# Fitting a minibinder to enamine/imine deaminase

A tyrosine sits on a strand near the start of enamine/imine deaminase, offering a partner both an aromatic ring to lean against and a hydroxyl to hydrogen-bond with. This enzyme was the target for an 88-residue minibinder.

Target sequence: MSQSDIQKYNTNEVMSAVTVFNHTVYLSGQVPNNTSLDIEGQTKEVLAKIDELLALANTDKSRLLSASLFIKNLDDFKTVNAIWIDWMQGHQTPSRATIQADLVNPDWLIEIAVIAAEK

Starting binder: SNNSNNFFAANMTVEDFRRMLKRFVERGQEVTEVVQRVAVRGLEALAPDSPRAKELIAKIKAGDAAGKLETAKEMLAFAEELVRKERQ

Folding the sequences together gives this model.
């Protein structure tokens, strides 16, 4: 029957960008739109997309519970981390893990998947 | 085309948008820059040719905090109208 206790936003045949269940908001992994950008640009774009999807679910980054960061090049870790710190400034940080991985599109330098609480 | 990474506007339904606005208005939340950007992109995607949508976009960008909240209520009413039209 209806999945009324599970809310989904921006759904296609493959995935829902946002799923809400039990006061918890799950985002699909976010990747950059403009792959011609360097790691700084791709990271900022991914974080901006996360801000927007959290807002679509009526929450924000102050409610982050968990973040998984996947970076293509280990040499980019310091740059990504600096941007993340600036983005989180003024908020409590979530649980976080960062690993190196080749991503599905070789032009993606970063992917970030987050879980947040509802407001 | 190679736009698989741009899911925000392409996959949002009128019902998703209405639901977001309804909750936003019911909770009395502040219209932050991010919330405003989501509302604007939602209208641009769902009603690109609507003079009313263009008017609401201009209003939410121009308003102070109280004006932005009032505009969000107007956007909700517009979204509810869009839902009704889709059911035709």
């Amino acid at each position: 029957m209806s999945q009324s206790d599970i809310q989904k936003y921006n759904t296609n045949e493959v995935m829902s960008a946002v799923t809400v269940f039990n006061h918890t908001v799950y985002l699909s992994g976010q990747v950059p739109n403009n792959t011609s950008l360097d790691i700084e640009g791709q990271t900022k774009e991914v974080l901006a997309k996360i801000d927007e999807l959290l807002a679509l679910a009526n929450t924000d980054k102050s409610r982050l519970l968990s973040a998984s960061l996947f970076i293509k090049n280990l040499d980019d870790f310091k740059t990504v981390n600096a941007i993340w710190i600036d983005w989180m400034q003024g908020h409590q940080t979530p649980s976080r893990a960062t690993i190196q991985a080749d991503l599905v599109n070789p032009d993606w330098l970063i992917e970030i998947a987050v879980i947040a609480a509802e407001k | 085309s190679n736009n698989s990474n741009n899911f925000f506007a392409a996959n949002m339904t009128v019902e998703d948008f209405r639901r977001m606005l309804k909750r936003f208005v019911e909770r009395g939340q502040e219209v932050t820059e991010v919330v405003q950007r989501v509302a604007v992109r939602g209208l641009e995607a769902l009603a690109p040719d609507s003079p009313r949508a263009k008017e609401l976009i201009a209003k939410i960008k121009a308003g102070d905090a109280a004006g932005k909240l009032e505009t969000a209520k107007e956007m909700l009413a517009f979204a509810e109208e869009l839902v009704r039209k889709e059911r035709q």

Every structure and outcome here was computed by prediction, and none was measured. A script chose the mutations, making each candidate from the best design so far, the parent sequence.

In the starting model, Asp16, Arg19 and Arg23 on the binder's first helix met the target's Gln7 to Asn10 stretch, home to that tyrosine, Tyr9. Binder Phe8 and Met20 rested against a target helix carrying Glu52 and Leu56. From the binder's second helix, Arg37 and Arg41 formed salt bridges with Glu52.

## Candidate 1: N5G+R19L+Q29W

As a variant of the parent sequence, N5G+R19L+Q29W was a far weaker predicted binder. Binder Arg19 had hydrogen-bonded to the target's Tyr9 and Lys8 backbone, whereas leucine, with no polar group, only leaned on target Gln7. In the binder's loops, Gly5 made no lasting contact and Trp29 settled against target Asn58 and Lys119. Losing the arginine was a plausible cause, though it was not isolated.

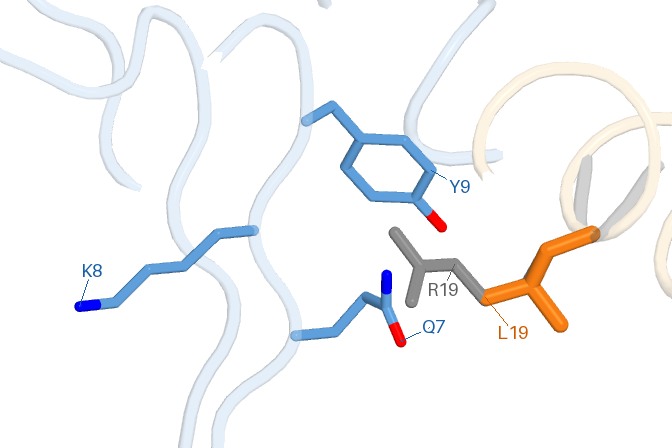
R19L beside target Gln7, Lys8 and Tyr9, with the old side chain gray, the new one orange and target residues blue. Only one of the repeated predictions is pictured each time, with dashes for its possible hydrogen bonds; the text counts only contacts that most of the models share.

## Candidate 2: F7Y+F24V+V38L

Introducing F7Y+F24V+V38L brought a steep decline in predicted binding. Binder positions 7 and 24 only grazed the target before and after. On the second helix, the longer Leu38 traded target Glu52 for Ala55 and Leu56, while binder Phe8 lost its backbone hydrogen bond to target Asn10. The new hydrophobic contacts may have come at the expense of the fit nearby.

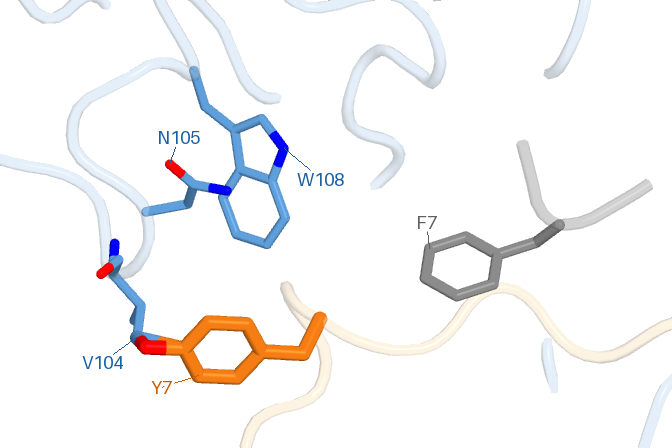
F7Y with target Val104, Asn105 and Trp108, the old binder laid onto the new pose.

## Candidate 3: F8H

F8H, compared with the parent sequence, was predicted to reduce affinity. From its binder loop, Phe8 had nestled against target Glu52, Leu53 and Leu56 and made a backbone hydrogen bond to Asn10. Histidine merely brushed Asn10. Its smaller, more polar ring was probably a poor match for the leucines.

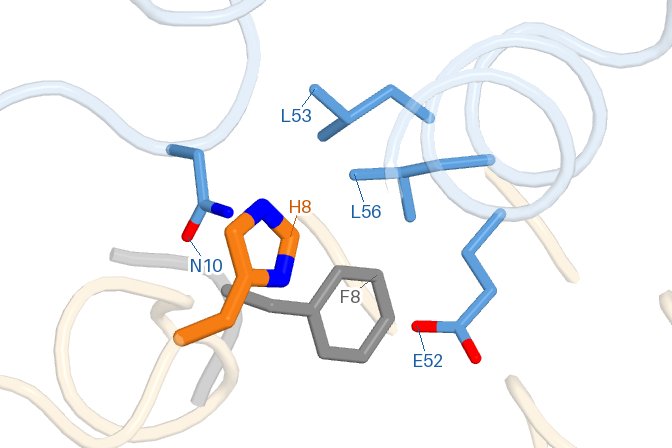
F8H among target Asn10, Glu52, Leu53 and Leu56.

## Candidate 4: M20F

As a result of M20F, predicted affinity increased. On the binder's first helix, Met20 had touched target Leu56 and made a backbone hydrogen bond to Asn58. Phenylalanine kept both and reached Ala55 too, suggesting that a broad, rigid ring covered this nonpolar patch better than a flexible chain. Binder Arg23 also gained a hydrogen bond to target Tyr9, and binder Val38 met target Leu56. M20F was carried forward.

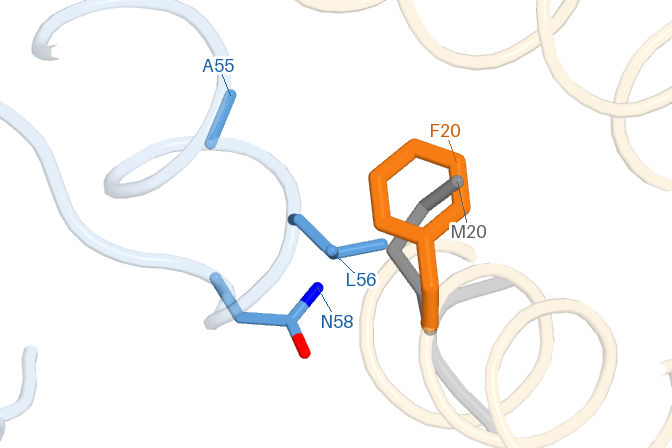
M20F beside target Ala55, Leu56 and Asn58.

## Candidate 5: S4W+N11H+F20Y

I'd call S4W+N11H+F20Y a heavy loser for predicted binding. Binder loop residues Ser4 and Asn11 had touched target Trp108 and the Asn10 to Asn12 loop, respectively. The candidate could not be placed reliably on the target. Tyr20 might have pushed a hydroxyl into the nonpolar patch, but either loop mutation could also have been responsible.

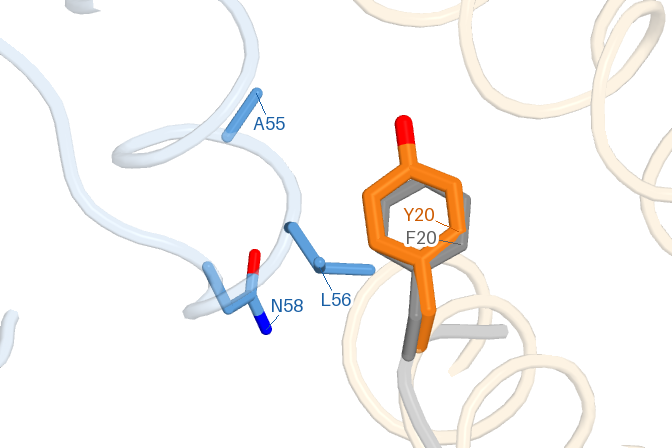
F20Y with target Ala55, Leu56 and Asn58.

## Candidate 6: P51E

The P51E variant was predicted to bind about as well as the parent sequence. Neither proline nor glutamate at this spot on the binder's third helix made lasting contact with the target, which fit the result. The mutation was not kept.

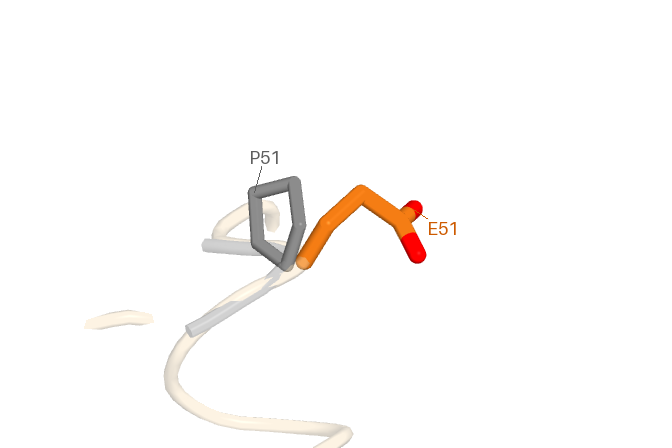
P51E, with no target residue near enough to draw.

## Candidate 7: F20I+F24L+R41K

With F20I+F24L+R41K came a sharp decline in predicted binding, and no dependable bound arrangement. The binder gave up the ring covering target Ala55 and Leu56, another that skimmed Asn58, and an arginine paired with Glu52. Isoleucine preserves hydrophobicity and lysine preserves charge, so shape may have mattered, though the effects could not be separated.

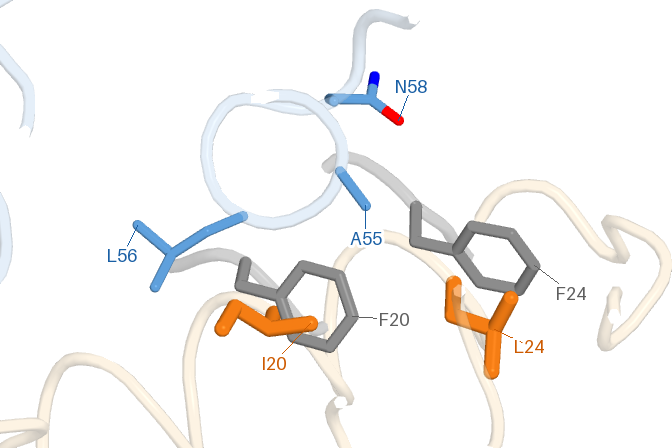
F20I and F24L near target Ala55, Leu56 and Asn58.

## Candidate 8: N11H+D16W+R19M

Relative to the parent sequence, N11H+D16W+R19M was predicted to reduce affinity greatly. Binder Asp16 and Arg19 had lain against target Tyr9 and hydrogen-bonded to the backbone on either side, with binder Asn11 along the adjoining loop. Tryptophan and methionine would be unlikely to reproduce that polar network, but the model was too uncertain to show new contacts.

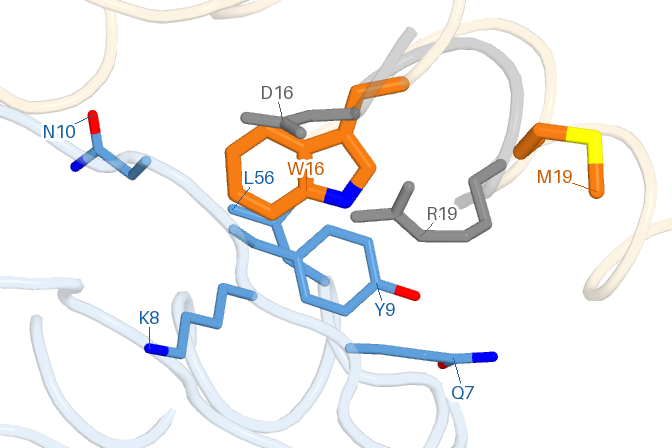
D16W and R19M with target Gln7, Lys8, Tyr9, Asn10 and Leu56.

## Candidate 9: K61L

After K61L, predicted affinity held. This position on the binder's third helix had no persistent target contact as lysine or leucine, so removing its charge apparently mattered little. The parent sequence stayed as it was.

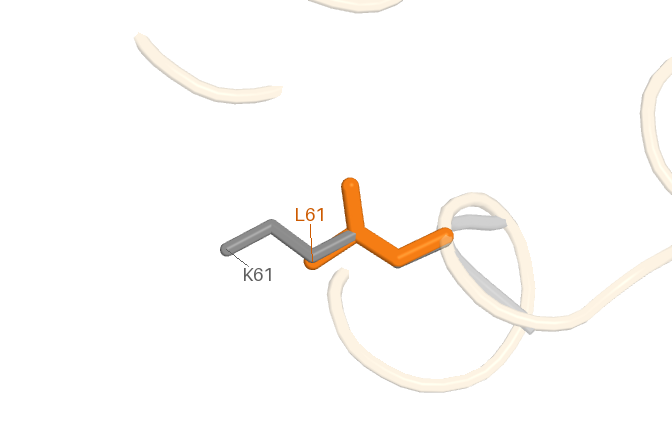
K61L, with no target residue within drawing range.

## Candidate 10: R23M

I'd count R23M as a major loss for predicted binding. Methionine still touched target Asn58 but could not replace the arginine's hydrogen bond to Tyr9. Binder Arg19 also lost its hydrogen bonds to target Lys8 and Tyr9, and binder Phe8 slipped off target Leu56. The polar tip of Arg23 therefore seemed to help hold the wider interface in register.

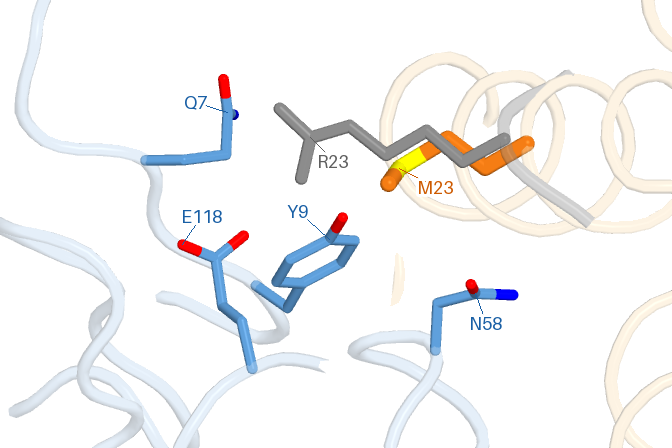
R23M among target Gln7, Tyr9, Asn58 and Glu118.

## Candidate 11: S4D+V34N+V35I

S4D+V34N+V35I was a much weaker predicted binder than the parent sequence. Binder position 4 switched from target Trp108 to Asn33, and binder position 35 still only grazed target Ala55. The polar Asn34 kept valine's contact with target Asp51 but lost Glu52. Binder Phe8 also left target Glu52 and Leu56, suggesting that together the mutations loosened the fit along that helix.

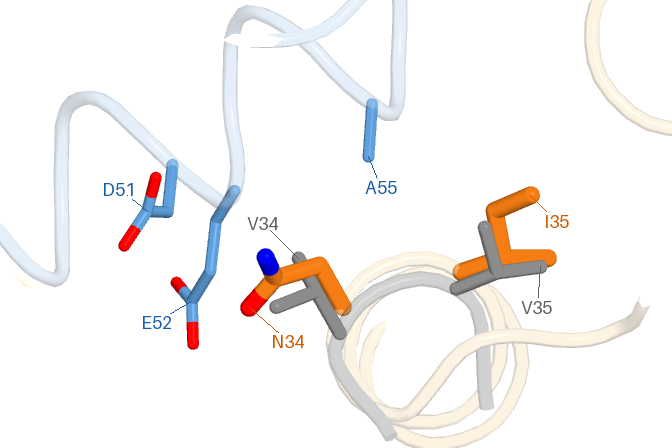
V34N and V35I beside target Asp51, Glu52 and Ala55.

## Candidate 12: V34I+P51E+E70K

Introducing V34I+P51E+E70K produced a decline in predicted binding. Binder Ile34 touched target Asp51 and Glu52 just as valine had, and binder positions 51 and 70 stayed out of the interface. P51E alone had been neutral, and the contacts did not explain the drop.

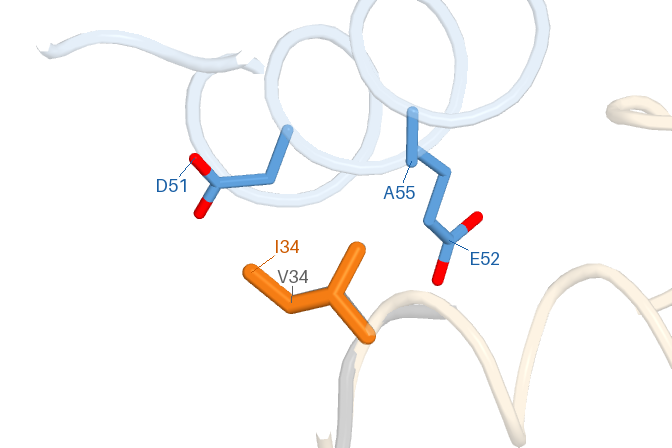
V34I beside target Asp51, Glu52 and Ala55.

## Candidate 13: F8D

F8D was predicted to leave affinity far below that of the parent sequence. Aspartate lost the ring's packing against target Glu52, Leu53 and Leu56, retaining only a glancing contact with Asn10. Binder Met12 and Val38 also parted from target Leu56. As with histidine, lost hydrophobic surface was the likely problem, perhaps compounded by a negative charge near Glu52.

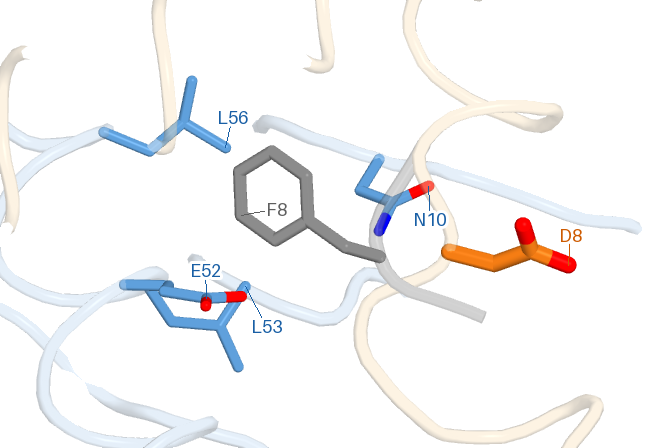
F8D with target Asn10, Glu52, Leu53 and Leu56.

## Candidate 14: S1R+N3S+V34H

As a result of S1R+N3S+V34H, predicted affinity fell sharply. Binder Ser1 and Asn3 had lain by target Met15, and binder Val34 against target Asp51 and Glu52. Histidine may have been too bulky between the helices, but no trustworthy complex emerged to check that idea.

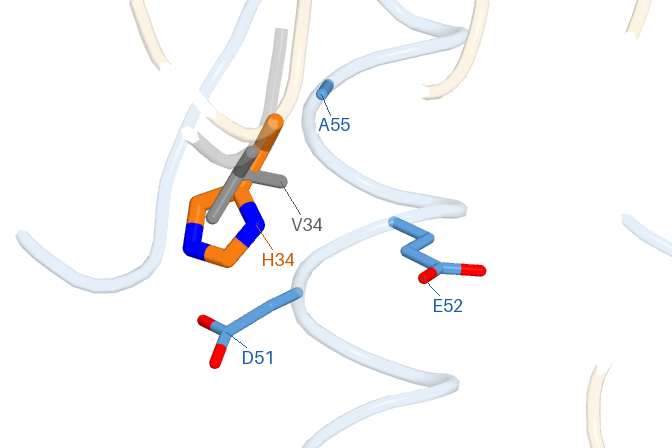
V34H near target Asp51, Glu52 and Ala55.

## Candidate 15: F8Y+M12S+V34N

I'd call F8Y+M12S+V34N a loser for predicted binding, by a wide margin. Binder Phe8 and Met12 had both leaned on target Leu56, with binder Val34 farther along the same target helix. Each mutation added polarity where a nonpolar side chain had packed. That was a plausible cause, although the candidate's placement remained unresolved.

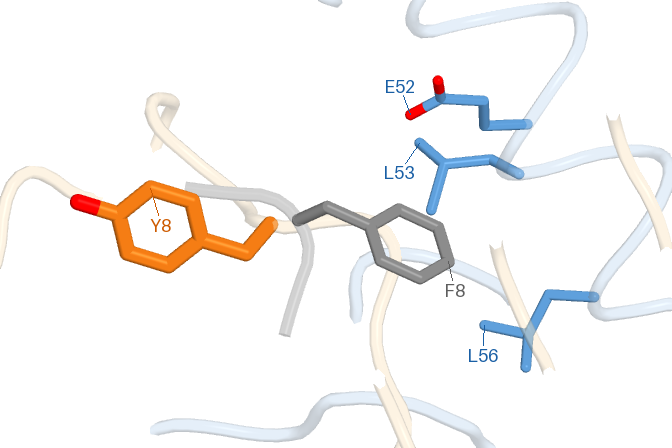
F8Y beside target Glu52, Leu53 and Leu56.

## Candidate 16: N3F+R19Y+R23Q

As a variant of the parent sequence, N3F+R19Y+R23Q was expected to bind far more weakly, and its position on the target was uncertain. Besides changing the binder residue next to target Met15, it removed both arginines that had hydrogen-bonded to target Tyr9. Tyrosine and glutamine can form hydrogen bonds too, but may have lacked the necessary geometry or charge.

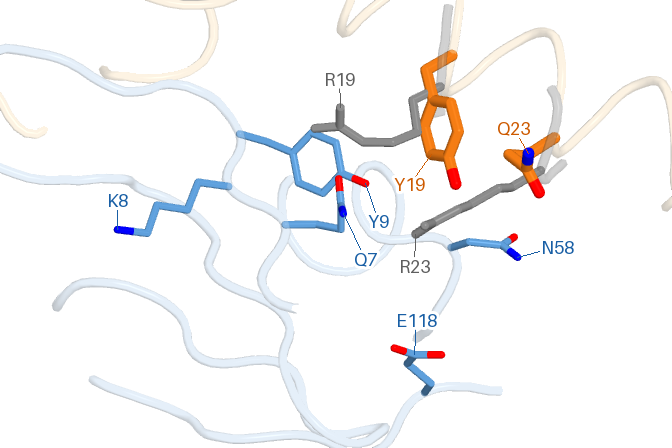
R19Y and R23Q with target Gln7, Lys8, Tyr9, Asn58 and Glu118.

## Candidate 17: N2Y+R19A+R37N

Introducing N2Y+R19A+R37N led to a large decline in predicted binding. Binder Asn2 had been peripheral, but Arg19 had bonded to the target strand and Arg37 had paired with target Glu52. Short, neutral replacements probably could not span those gaps, though no reliable new contacts could be read.

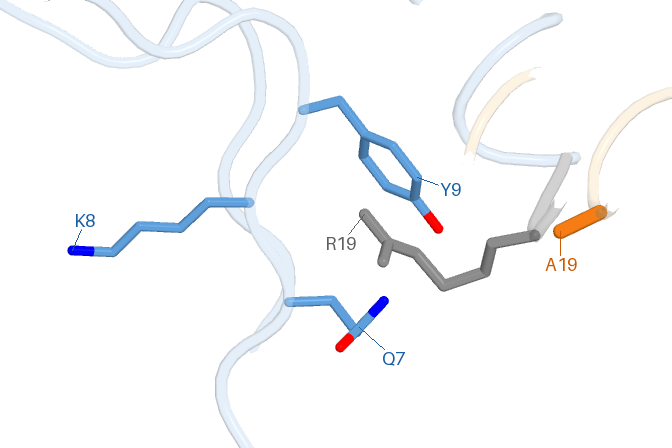
R19A near target Gln7, Lys8 and Tyr9.

## Candidate 18: M12I+V14Y+F24L

M12I+V14Y+F24L, compared with the parent sequence, was predicted to enhance affinity. The mutated binder residues offered little explanation: Ile12 touched target Leu56 more lightly than methionine had, position 14 stayed off the interface, and position 24 still skimmed target Asn58.

Elsewhere, binder Asn11 gained a backbone hydrogen bond to target Asn10, and binder Gln29 bonded to target Asn58. Meanwhile, binder Phe8 left target Glu52, and binder Arg19 lost its hydrogen bond to target Tyr9. The binder may have settled into a better overall fit, with no single mutation earning the credit. All three were carried forward.

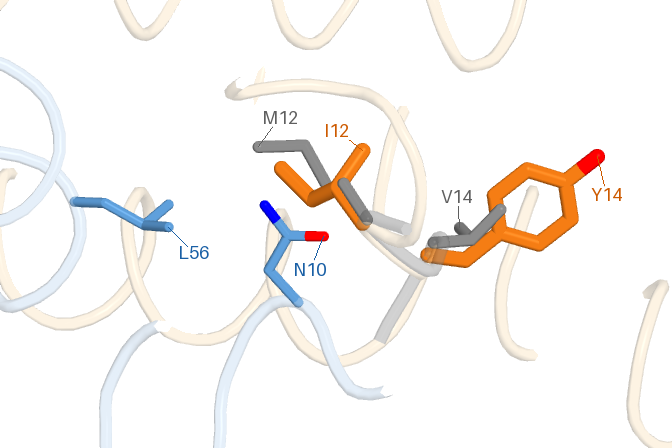
M12I and V14Y with target Asn10 and Leu56.

## Candidate 19: D16I+V34R+V38I

Following D16I+V34R+V38I, predicted affinity decreased steeply, leaving no credible bound structure. Binder Ile16 lacked the carboxylate that had bonded to the target's Asn10 backbone. Arginine might seem a natural partner for target Asp51 and Glu52, but enlarging binder Val34 and Val38 may have crowded that helix.

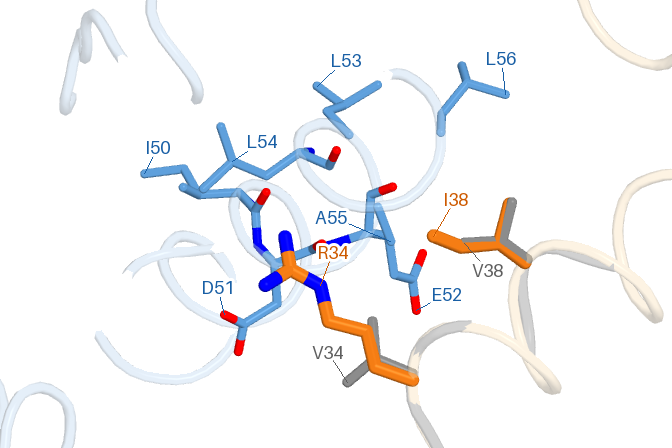
V34R and V38I along target Ile50 to Leu56, the candidate laid onto the earlier design's pose.

## What this target wants from a binder

The best design was candidate 18, carrying M12I+V14Y+M20F+F24L relative to the start. Its predicted binding was far better than the starting binder's, and its interface was modelled with confidence.

Final binder: SNNSNNFFAANITYEDFRRFLKRLVERGQEVTEVVQRVAVRGLEALAPDSPRAKELIAKIKAGDAAGKLETAKEMLAFAEELVRKERQ

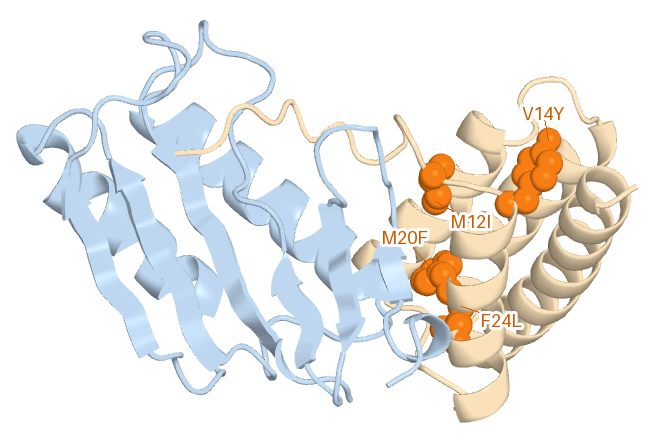
The final complex, with the target pale blue, the binder pale orange and side chains that differ from the start as orange spheres.

The predictions favored phenylalanine at binder positions 8 and 20, around target Leu56, and arginine at binder position 23, reaching target Gln7 and Tyr9. These preferences had the clearest support, since each was tested by a single mutation.

Combined mutations gave less direct support for keeping binder Asn11, Asp16 and Arg19 along the target's Gln7 to Asn12 stretch. The same went for compact valines at binder positions 34 and 38, and for arginines at 37 and 41 to pair with target Glu52.

The predictions argued against putting polar groups on the leucine patch, stripping hydrogen-bonding tips from the first helix, or enlarging the valines. Single mutations away from the interface changed little. The favored binder covered Leu56 with nonpolar side chains and kept polar partners in place for the strand and the glutamate beside it.